The starting design is an 82-residue helical minibinder, modelled against a DUF6950 domain-containing protein from Pseudomonadota.

Target sequence: MDDLVSDFIRRTGGDPWRWGQTDCALWPASLVAEITGRDPAAELRGTYDTAFGCRQVLLRAGGLAGLSRRLMAGFRTGETETGVAVARLEGQVLCGVLRRGRLVVKTDGGVRMTRDFTLLTGWGFD

Starting design: SQIDRMLASQLARVEAGGLTPDELMQILVDLNDDFDGMTKKQKKLAKKIIRMIFKMLKQHPDMNKKDKKFIEEVERNWERKN

In silico complex, binder last:
Amino acid sequence: MDDLVSDFIRRTGGDPWRWGQTDCALWPASLVAEITGRDPAAELRGTYDTAFGCRQVLLRAGGLAGLSRRLMAGFRTGETETGVAVARLEGQVLCGVLRRGRLVVKTDGGVRMTRDFTLLTGWGFD
Amino acid sequence: SQIDRMLASQLARVEAGGLTPDELMQILVDLNDDFDGMTKKQKKLAKKIIRMIFKMLKQHPDMNKKDKKFIEEVERNWERKN
């Protein structure tokens, strides 16, 4: 599992940020799709293409955490060192990939890793 | 607590002004994500901040008429629930 996650990060972590394709939420959803064969965010891809459009989607949904839990229905939840998460980082709620207890979040052209985050919801691949 | 620090930080940012519509919208999303985990006192402050942001967005010079109409819809639905 850790090898698959590391490979995903290496292959895709340098991709440019594109709202509605590769962004905070859709990048971790792409990992889920690769591992499980199910894209939890299939209905969202291509429905927005700006930061403002993304915020509109999230406001209609009532927030990122609630939306993520609904889209990830049927996946095992719980504490995990490897998986995907909704977390708080520096006062902001965002999605990321969990790898060996580090939160990996997508940036434009790269990723950021940290152990200094608050887990709100996590999903494992075991 | 982390929520108290987050609320104080967001209030300070909103009061200082100069935030873009995108930044204001993100604060709304973040506050909604944390709302169910808040105490009664924290929810009171969060509601104050949320109402300040709705007012600022409706009056924001960078908001077009379509986006202001969207905010009014979101505000109506939110007030009905809260």

The binder's second helix supplies most of the interface. Its Met25, Leu28 and Val29 gather around target Leu59, its Asp33 hydrogen bonds to the backbone of target Leu64 and Ala65, and its Asp22 and Asp34 form salt bridges with target Arg55 and Arg88, respectively. From the fourth helix, Asp67 and Phe70 rest on the target helix that carries Phe52 through Arg60.

All structures and changes in binding described here are predictions, not measurements. Each mutant edits the parent sequence, meaning the best binder so far.

## Mutant 1: D30Y/D67W

Two binder aspartates become aromatic: Asp30, which hydrogen bonds to the backbone of target Val93, and Asp67, which lies against target Phe52. Predicted binding is weaker. Tyr30 meets target Gln92 and Val93, and Trp67 meets target Phe52 and Gln56, but the backbone hydrogen bond is gone and binder Met25 loses target Gln56. The added bulk may not repay those losses.

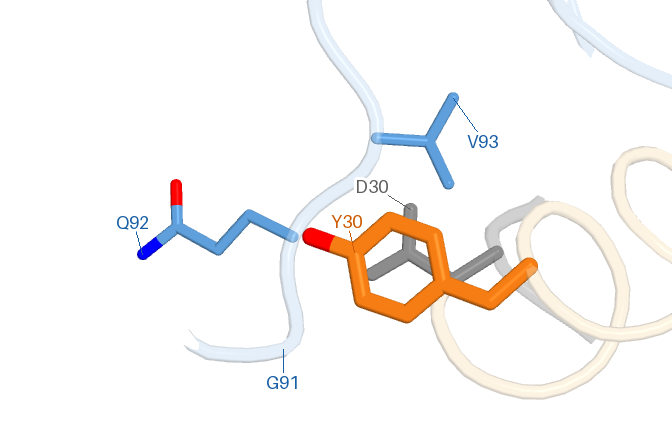
D30Y beside target Gly91, Gln92 and Val93, with the old side chain gray, the new one orange and target residues blue. Only one of the repeated predictions is pictured each time, with dashes for its possible hydrogen bonds; the discussion ignores those that don't recur across predictions.

## Mutant 2: Q2E/F70M

Binder Gln2 hydrogen bonds to target Arg88 and Thr118, while Phe70 covers target Gln56, Leu59 and Arg60. With both replaced, computed binding is about the same, and the parent sequence stays. Glu2 gains a salt bridge to Arg88, whereas Met70 reaches only Gln56, so a gain and a loss may cancel.

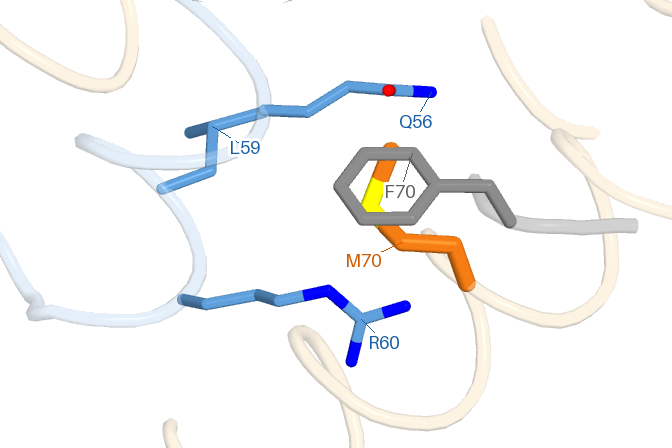
F70M with target Gln56, Leu59 and Arg60.

## Mutant 3: Q26D/D30T

These edits replace two hydrogen-bonding residues: Gln26, paired with target Arg55, and Asp30, paired with the backbone of target Val93. Predicted binding hardly moves, and neither is kept. Asp26 forms a salt bridge with Arg55, and binder Pro21 and Val29 pick up contacts, perhaps offsetting a Thr30 that only grazes the target.

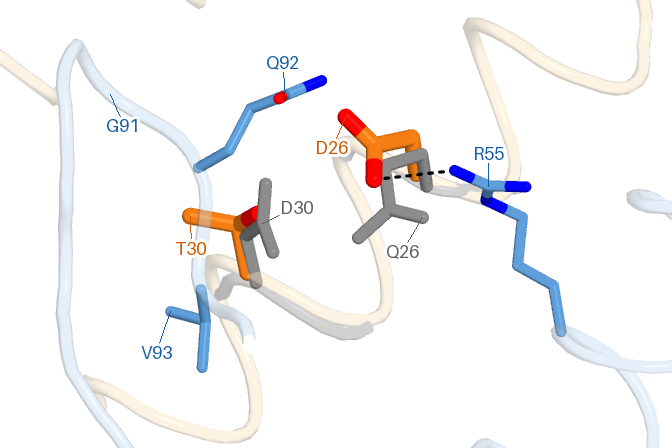
Q26D/D30T with target Arg55, Gly91, Gln92 and Val93.

## Mutant 4: D33Y/D34N

Binder Asp33 nestles against the backbone of target Leu64 and Ala65, and Asp34 pairs with target Arg88. Removing both charges is expected to hurt. Tyr33 keeps the hydrogen bond to Leu64 but not to Ala65, and Asn34 trades the salt bridge for a hydrogen bond to the backbone of target Gly91. A small carboxylate probably suits the exposed amides at the start of this target helix better than a ring does.

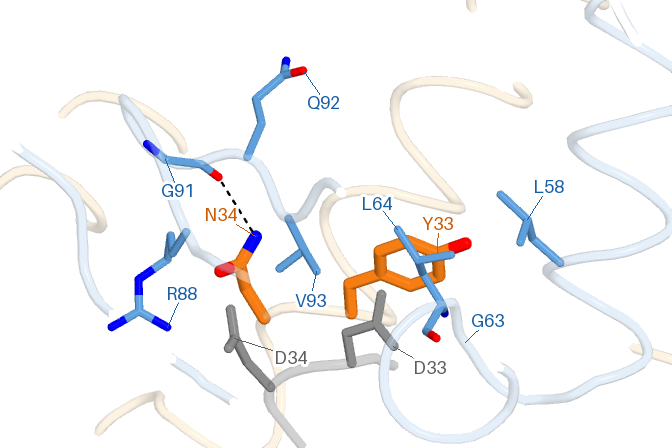
D33Y/D34N among target Leu58, Gly63, Leu64, Arg88, Gly91 and Val93.

## Mutant 5: D22A/N32S

Smaller side chains replace Asp22, the partner of target Arg55, and Asn32, which sits against target Gly62. Computed binding is essentially unchanged, so the parent sequence stands. Ala22 and Ser32 make only glancing contact, which suggests that neither original interaction contributes much.

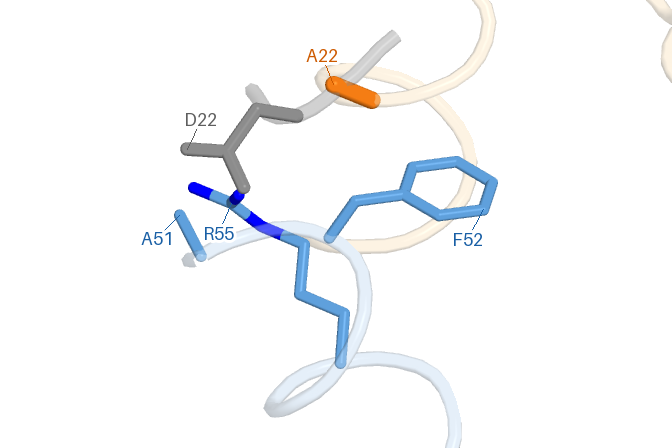
D22A near target Ala51, Phe52 and Arg55.

## Mutant 6: D22Y/F70N

Here Asp22, salt-bridged to target Arg55, gains a ring, while Phe70 gives up the ring it lays over target Gln56, Leu59 and Arg60. The mutant is predicted to bind far more weakly. No reliable bound arrangement emerges, so new contacts cannot be read. Lost nonpolar packing at 70 and excess bulk at 22 are both plausible causes.

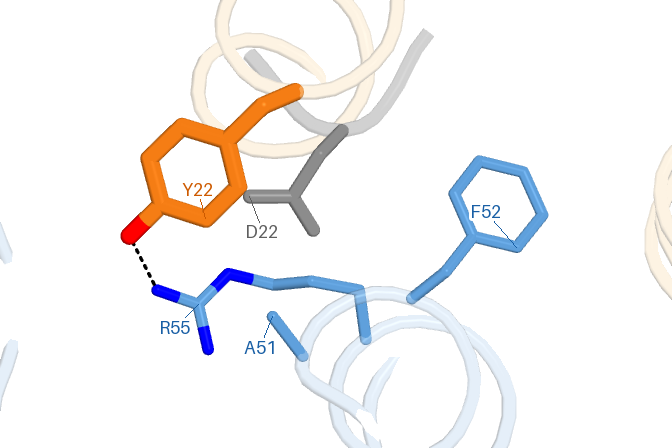
D22Y with target Ala51, Phe52 and Arg55.

## Mutant 7: L28T/D33K

Binder Leu28 touches target Leu59, and Asp33 accepts hydrogen bonds from the backbone of target Leu64 and Ala65. With threonine and lysine in their places, computed binding goes down sharply. The binder cannot be placed with confidence. Lysine's side chain cannot accept those bonds and threonine offers less nonpolar surface, so either edit could be responsible.

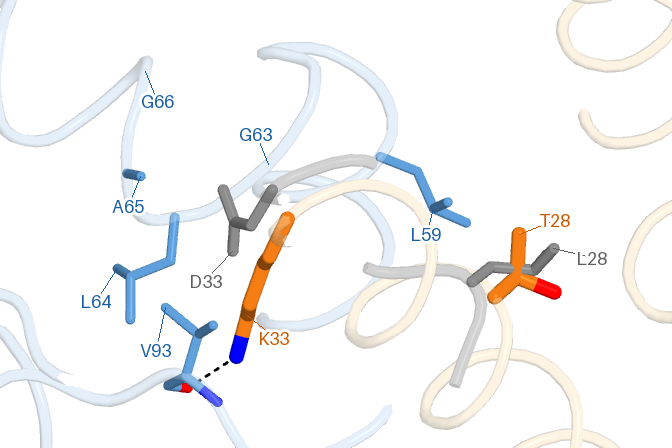
L28T/D33K with target Leu59, Gly63, Leu64, Ala65 and Val93.

## Mutant 8: L28Y/D33T

The same positions change, with tyrosine for Leu28 beside target Leu59 and threonine for Asp33 beside target Leu64 and Ala65. This is predicted to diminish binding greatly. The complex is again too uncertain to inspect. Threonine may be a poor substitute for the carboxylate, though crowding by Tyr28 could also explain the result.

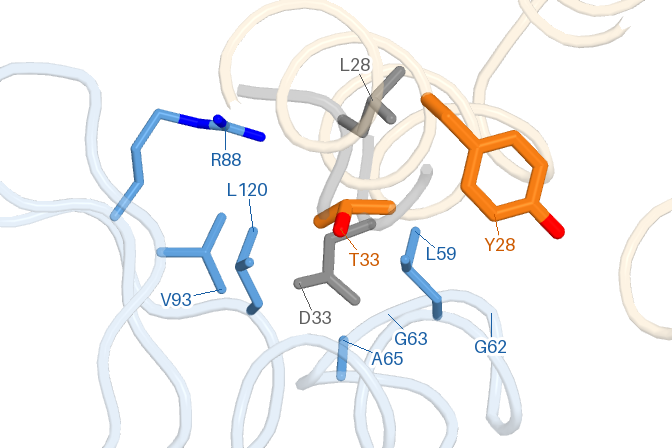
L28Y/D33T with target Leu59, Gly62, Gly63, Ala65 and Val93.

## Mutant 9: Q10R/F70Y

Binder Gln10, with no steady target contact, becomes arginine, and Phe70, over target Gln56, Leu59 and Arg60, gains a hydroxyl. Predicted binding stays about level, and the edits are dropped. Tyr70 hydrogen bonds to the Gln56 backbone but leaves Leu59 and Arg60, and Arg10 brings a like charge near target Arg88. New contacts from binder Met6, Pro21 and Gln26 may compensate.

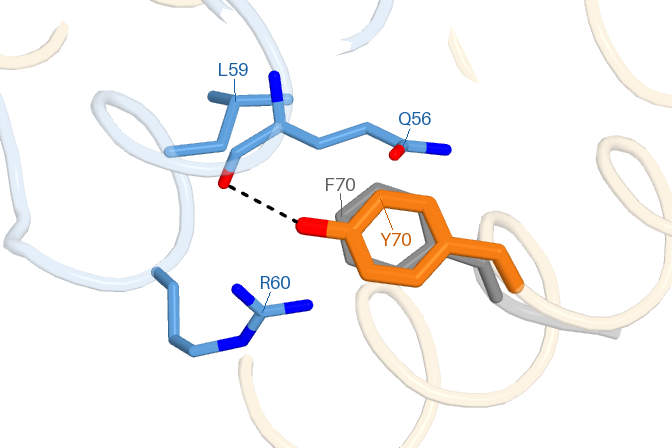
F70Y against target Gln56, Leu59 and Arg60.

## Mutant 10: F70L/E73Y

Leucine replaces Phe70 over target Gln56, Leu59 and Arg60, and tyrosine replaces Glu73, which just brushes that arginine. The pair is expected to hurt badly. Without a dependable model of the complex, contacts offer no explanation, but a ring one turn along apparently does not substitute for the one removed.

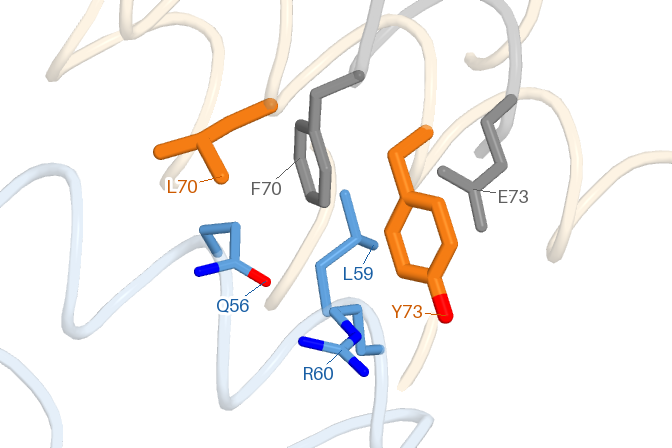
F70L/E73Y with target Gln56, Leu59 and Arg60.

## Mutant 11: D22W/L28Y

Large aromatics replace Asp22, which pairs with target Arg55, and Leu28, which leans on target Leu59. Predicted binding is far weaker, and the binder's position is unresolved. The rings may keep the second helix from seating, although their separate effects are unknown.

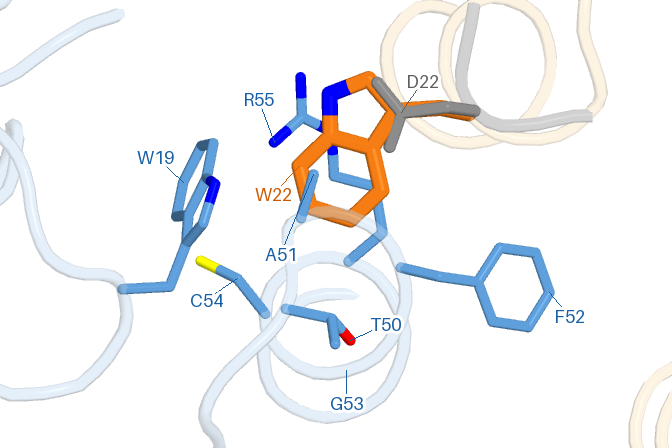
D22W, laid onto the parent sequence's pose, near target Trp19, Ala51, Phe52 and Arg55.

## Mutant 12: F70H/E73Q

Binder Phe70, spanning target Gln56, Leu59 and Arg60, becomes histidine, and Glu73, at the fringe of Arg60, loses its charge. Computed binding goes down. His70 hydrogen bonds to Gln56 but no longer covers Leu59 or Arg60, and Gln73 has no lasting contact. A smaller, polar ring seems less suited to this patch.

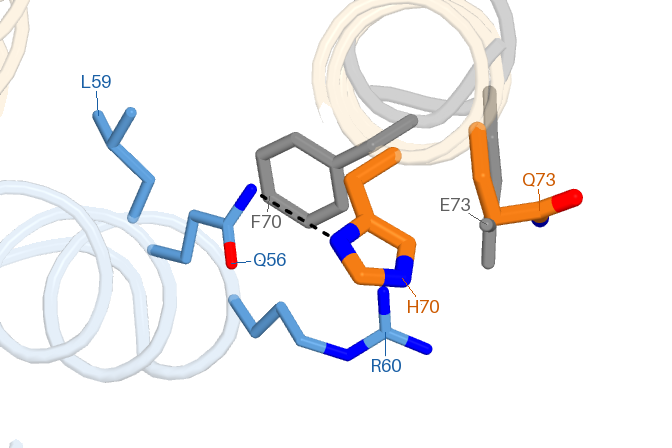
F70H/E73Q beside target Gln56, Leu59 and Arg60.

## Mutant 13: D34L/M56Q

Binder Asp34 forms a salt bridge with target Arg88, while binder Met56, in the third helix, has no steady target contact. Replacing them is predicted to boost binding, and this mutant becomes the parent sequence. Leu34 lies against target Arg88 and Val93, and binder Pro21 and Val29 gain contacts. Leucine probably suits the valine and the arginine's hydrocarbon stem. Binder Gln56 stays off the interface, though an indirect contribution is possible.

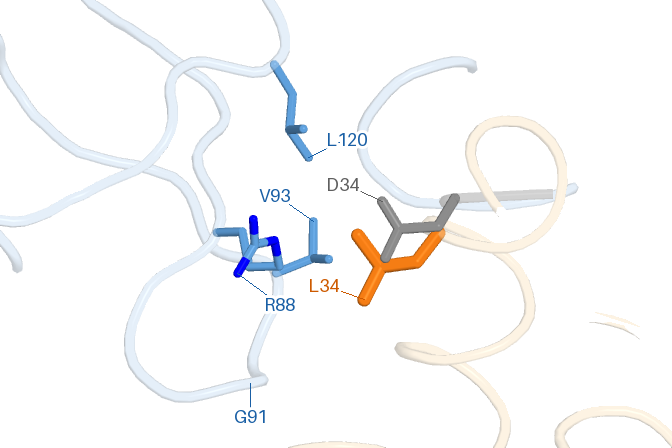
D34L with target Arg88, Gly91, Val93 and Leu120.

## Mutant 14: Q2E/F70M

This pair returns on the new parent sequence, where Gln2 hydrogen bonds to target Arg88 and Phe70 still covers target Gln56, Leu59 and Arg60. The mutant is predicted to bind more weakly and is set aside. Glu2 again forms its salt bridge and Met70 holds only Gln56. This time binder Pro21, Val29 and Asp30 also lose contacts, which may outweigh a new one between binder Val74 and target Leu59.

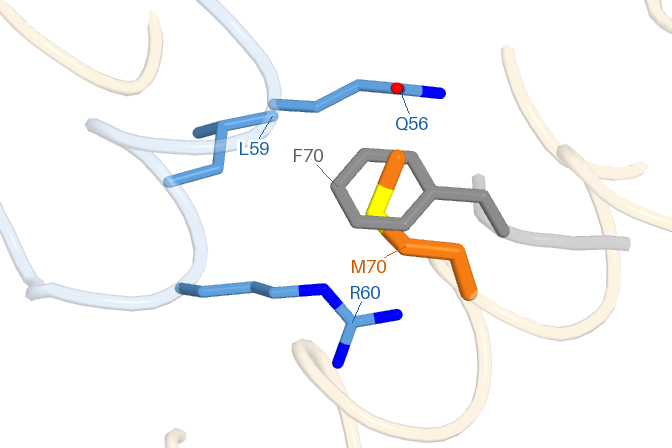
F70M near target Gln56, Leu59 and Arg60.

## Mutant 15: Q2E/D22L

Glutamate again replaces Gln2 at target Arg88, now alongside leucine for Asp22, which touches target Ala51 and pairs with target Arg55. Computed binding goes up, and both edits carry forward. Glu2 forms a salt bridge with Arg88, Leu22 rests on Ala51 and Arg55, and binder Val74 reaches target Leu59, although binder Pro21, Gln26 and Val29 lose some packing. Nonpolar contact may serve position 22 better than charge, but the edits share the credit.

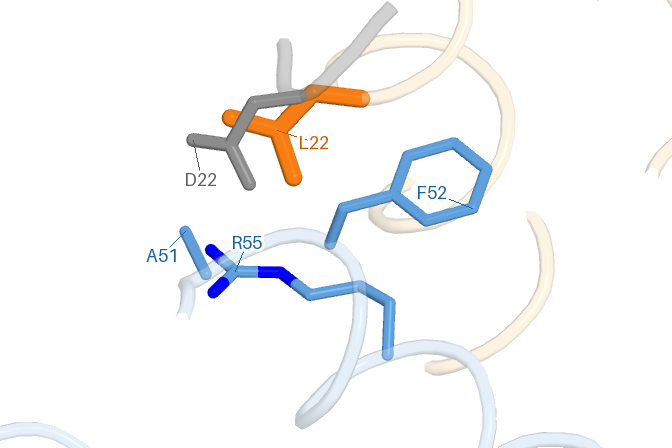
D22L with target Ala51, Phe52 and Arg55.

## Mutant 16: P21W/L22Y

Binder Pro21 skims target Phe52, and Leu22 sits on target Ala51 and Arg55. With both made aromatic, predicted binding is much weaker. Trp21 meets Phe52, and Tyr22 keeps leucine's partners while hydrogen bonding to Arg55. Only the contact of binder Met25 with target Gln56 is lost, so the contacts do not explain so large a drop.

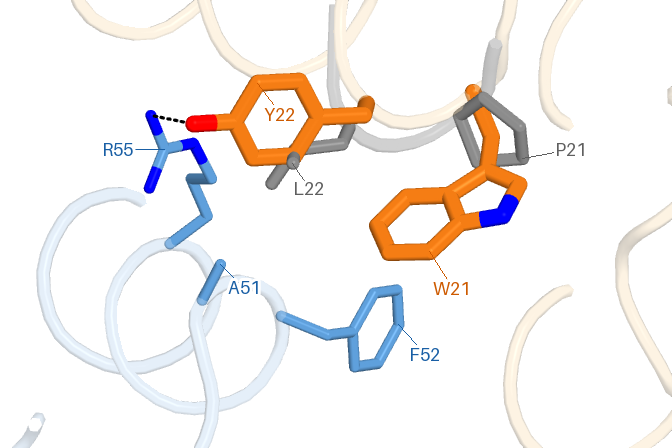
P21W/L22Y beside target Ala51, Phe52 and Arg55.

## Mutant 17: Q10W/D36P

Neither Gln10 in the binder's first helix nor Asp36 in its second has a steady target contact. Changing them is expected to help, and both edits join the parent sequence. Trp10 only brushes target Gly91 and Pro36 stays clear, but binder Met6 now meets target Arg88 and Gly91. The benefit may be indirect, perhaps through how the first helix settles.

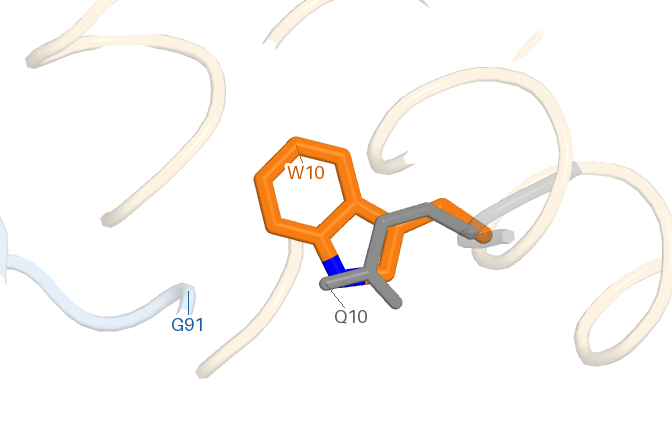
Q10W near target Gly91.

## Mutant 18: D67E/F70Y

Binder Asp67, on target Phe52, grows by one carbon, and Phe70, on target Gln56, Leu59 and Arg60, becomes tyrosine. Computed binding goes down steeply, and the parent sequence is retained. Glu67 keeps Phe52, and Tyr70 hydrogen bonds to the Gln56 backbone but leaves Leu59 and Arg60. Binder Val74 loses Leu59 too. Uncovering that leucine may be costly, but F70Y was tolerated in mutant 9, so the background or accompanying edit probably matters.

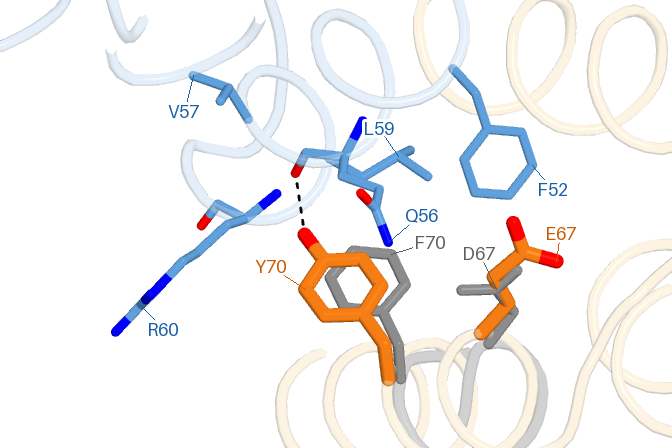
D67E/F70Y with target Phe52, Gln56, Leu59 and Arg60.

## The resulting design

The best design overall is mutant 17, which carries Q2E/Q10W/D22L/D34L/D36P/M56Q. It is predicted to bind far more tightly than the starting design, with a confidently modelled interface.

Final sequence: SEIDRMLASWLARVEAGGLTPLELMQILVDLNDLFPGMTKKQKKLAKKIIRMIFKQLKQHPDMNKKDKKFIEEVERNWERKN

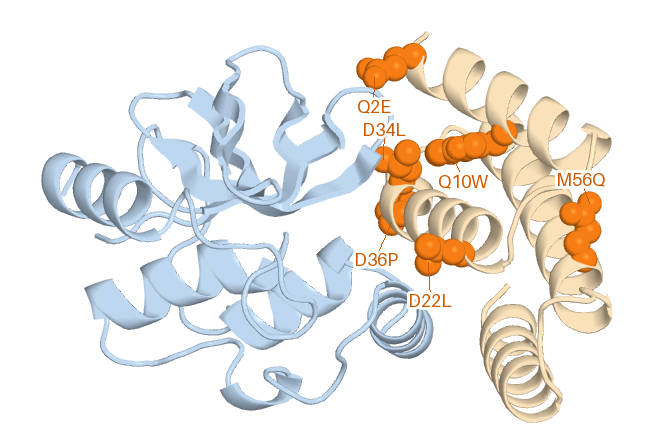
The whole final complex, with the target pale blue, the binder pale orange and side chains that differ from the start as orange spheres.

The predictions favor a binder that surrounds target Leu59 with nonpolar side chains, here Met25, Leu28, Val29, Phe70 and Val74. Among the side chains whose contacts could be read at position 70, only phenylalanine spans target Gln56, Leu59 and Arg60. They also favor aspartate at binder position 33, facing the backbone of target Leu64 and Ala65.

Target Arg55 and Arg88 each appear to suit a leucine alongside a polar partner: binder Leu22 and Gln26 for the former, Leu34 and Glu2 for the latter. Binder Met6 adds packing at Arg88, and binder Met25, Met63 and Asp67 cover target Phe52. Binder Trp10 and Pro36 are favored together despite little direct contact.

The predictions argue against aromatic rings at binder positions 22 and 28, against replacing Asp33, and against trading the packing of Phe70 for a hydrogen bond. Because every mutant carries two edits, these preferences are inferred from patterns across pairs, and no single edit's effect is established.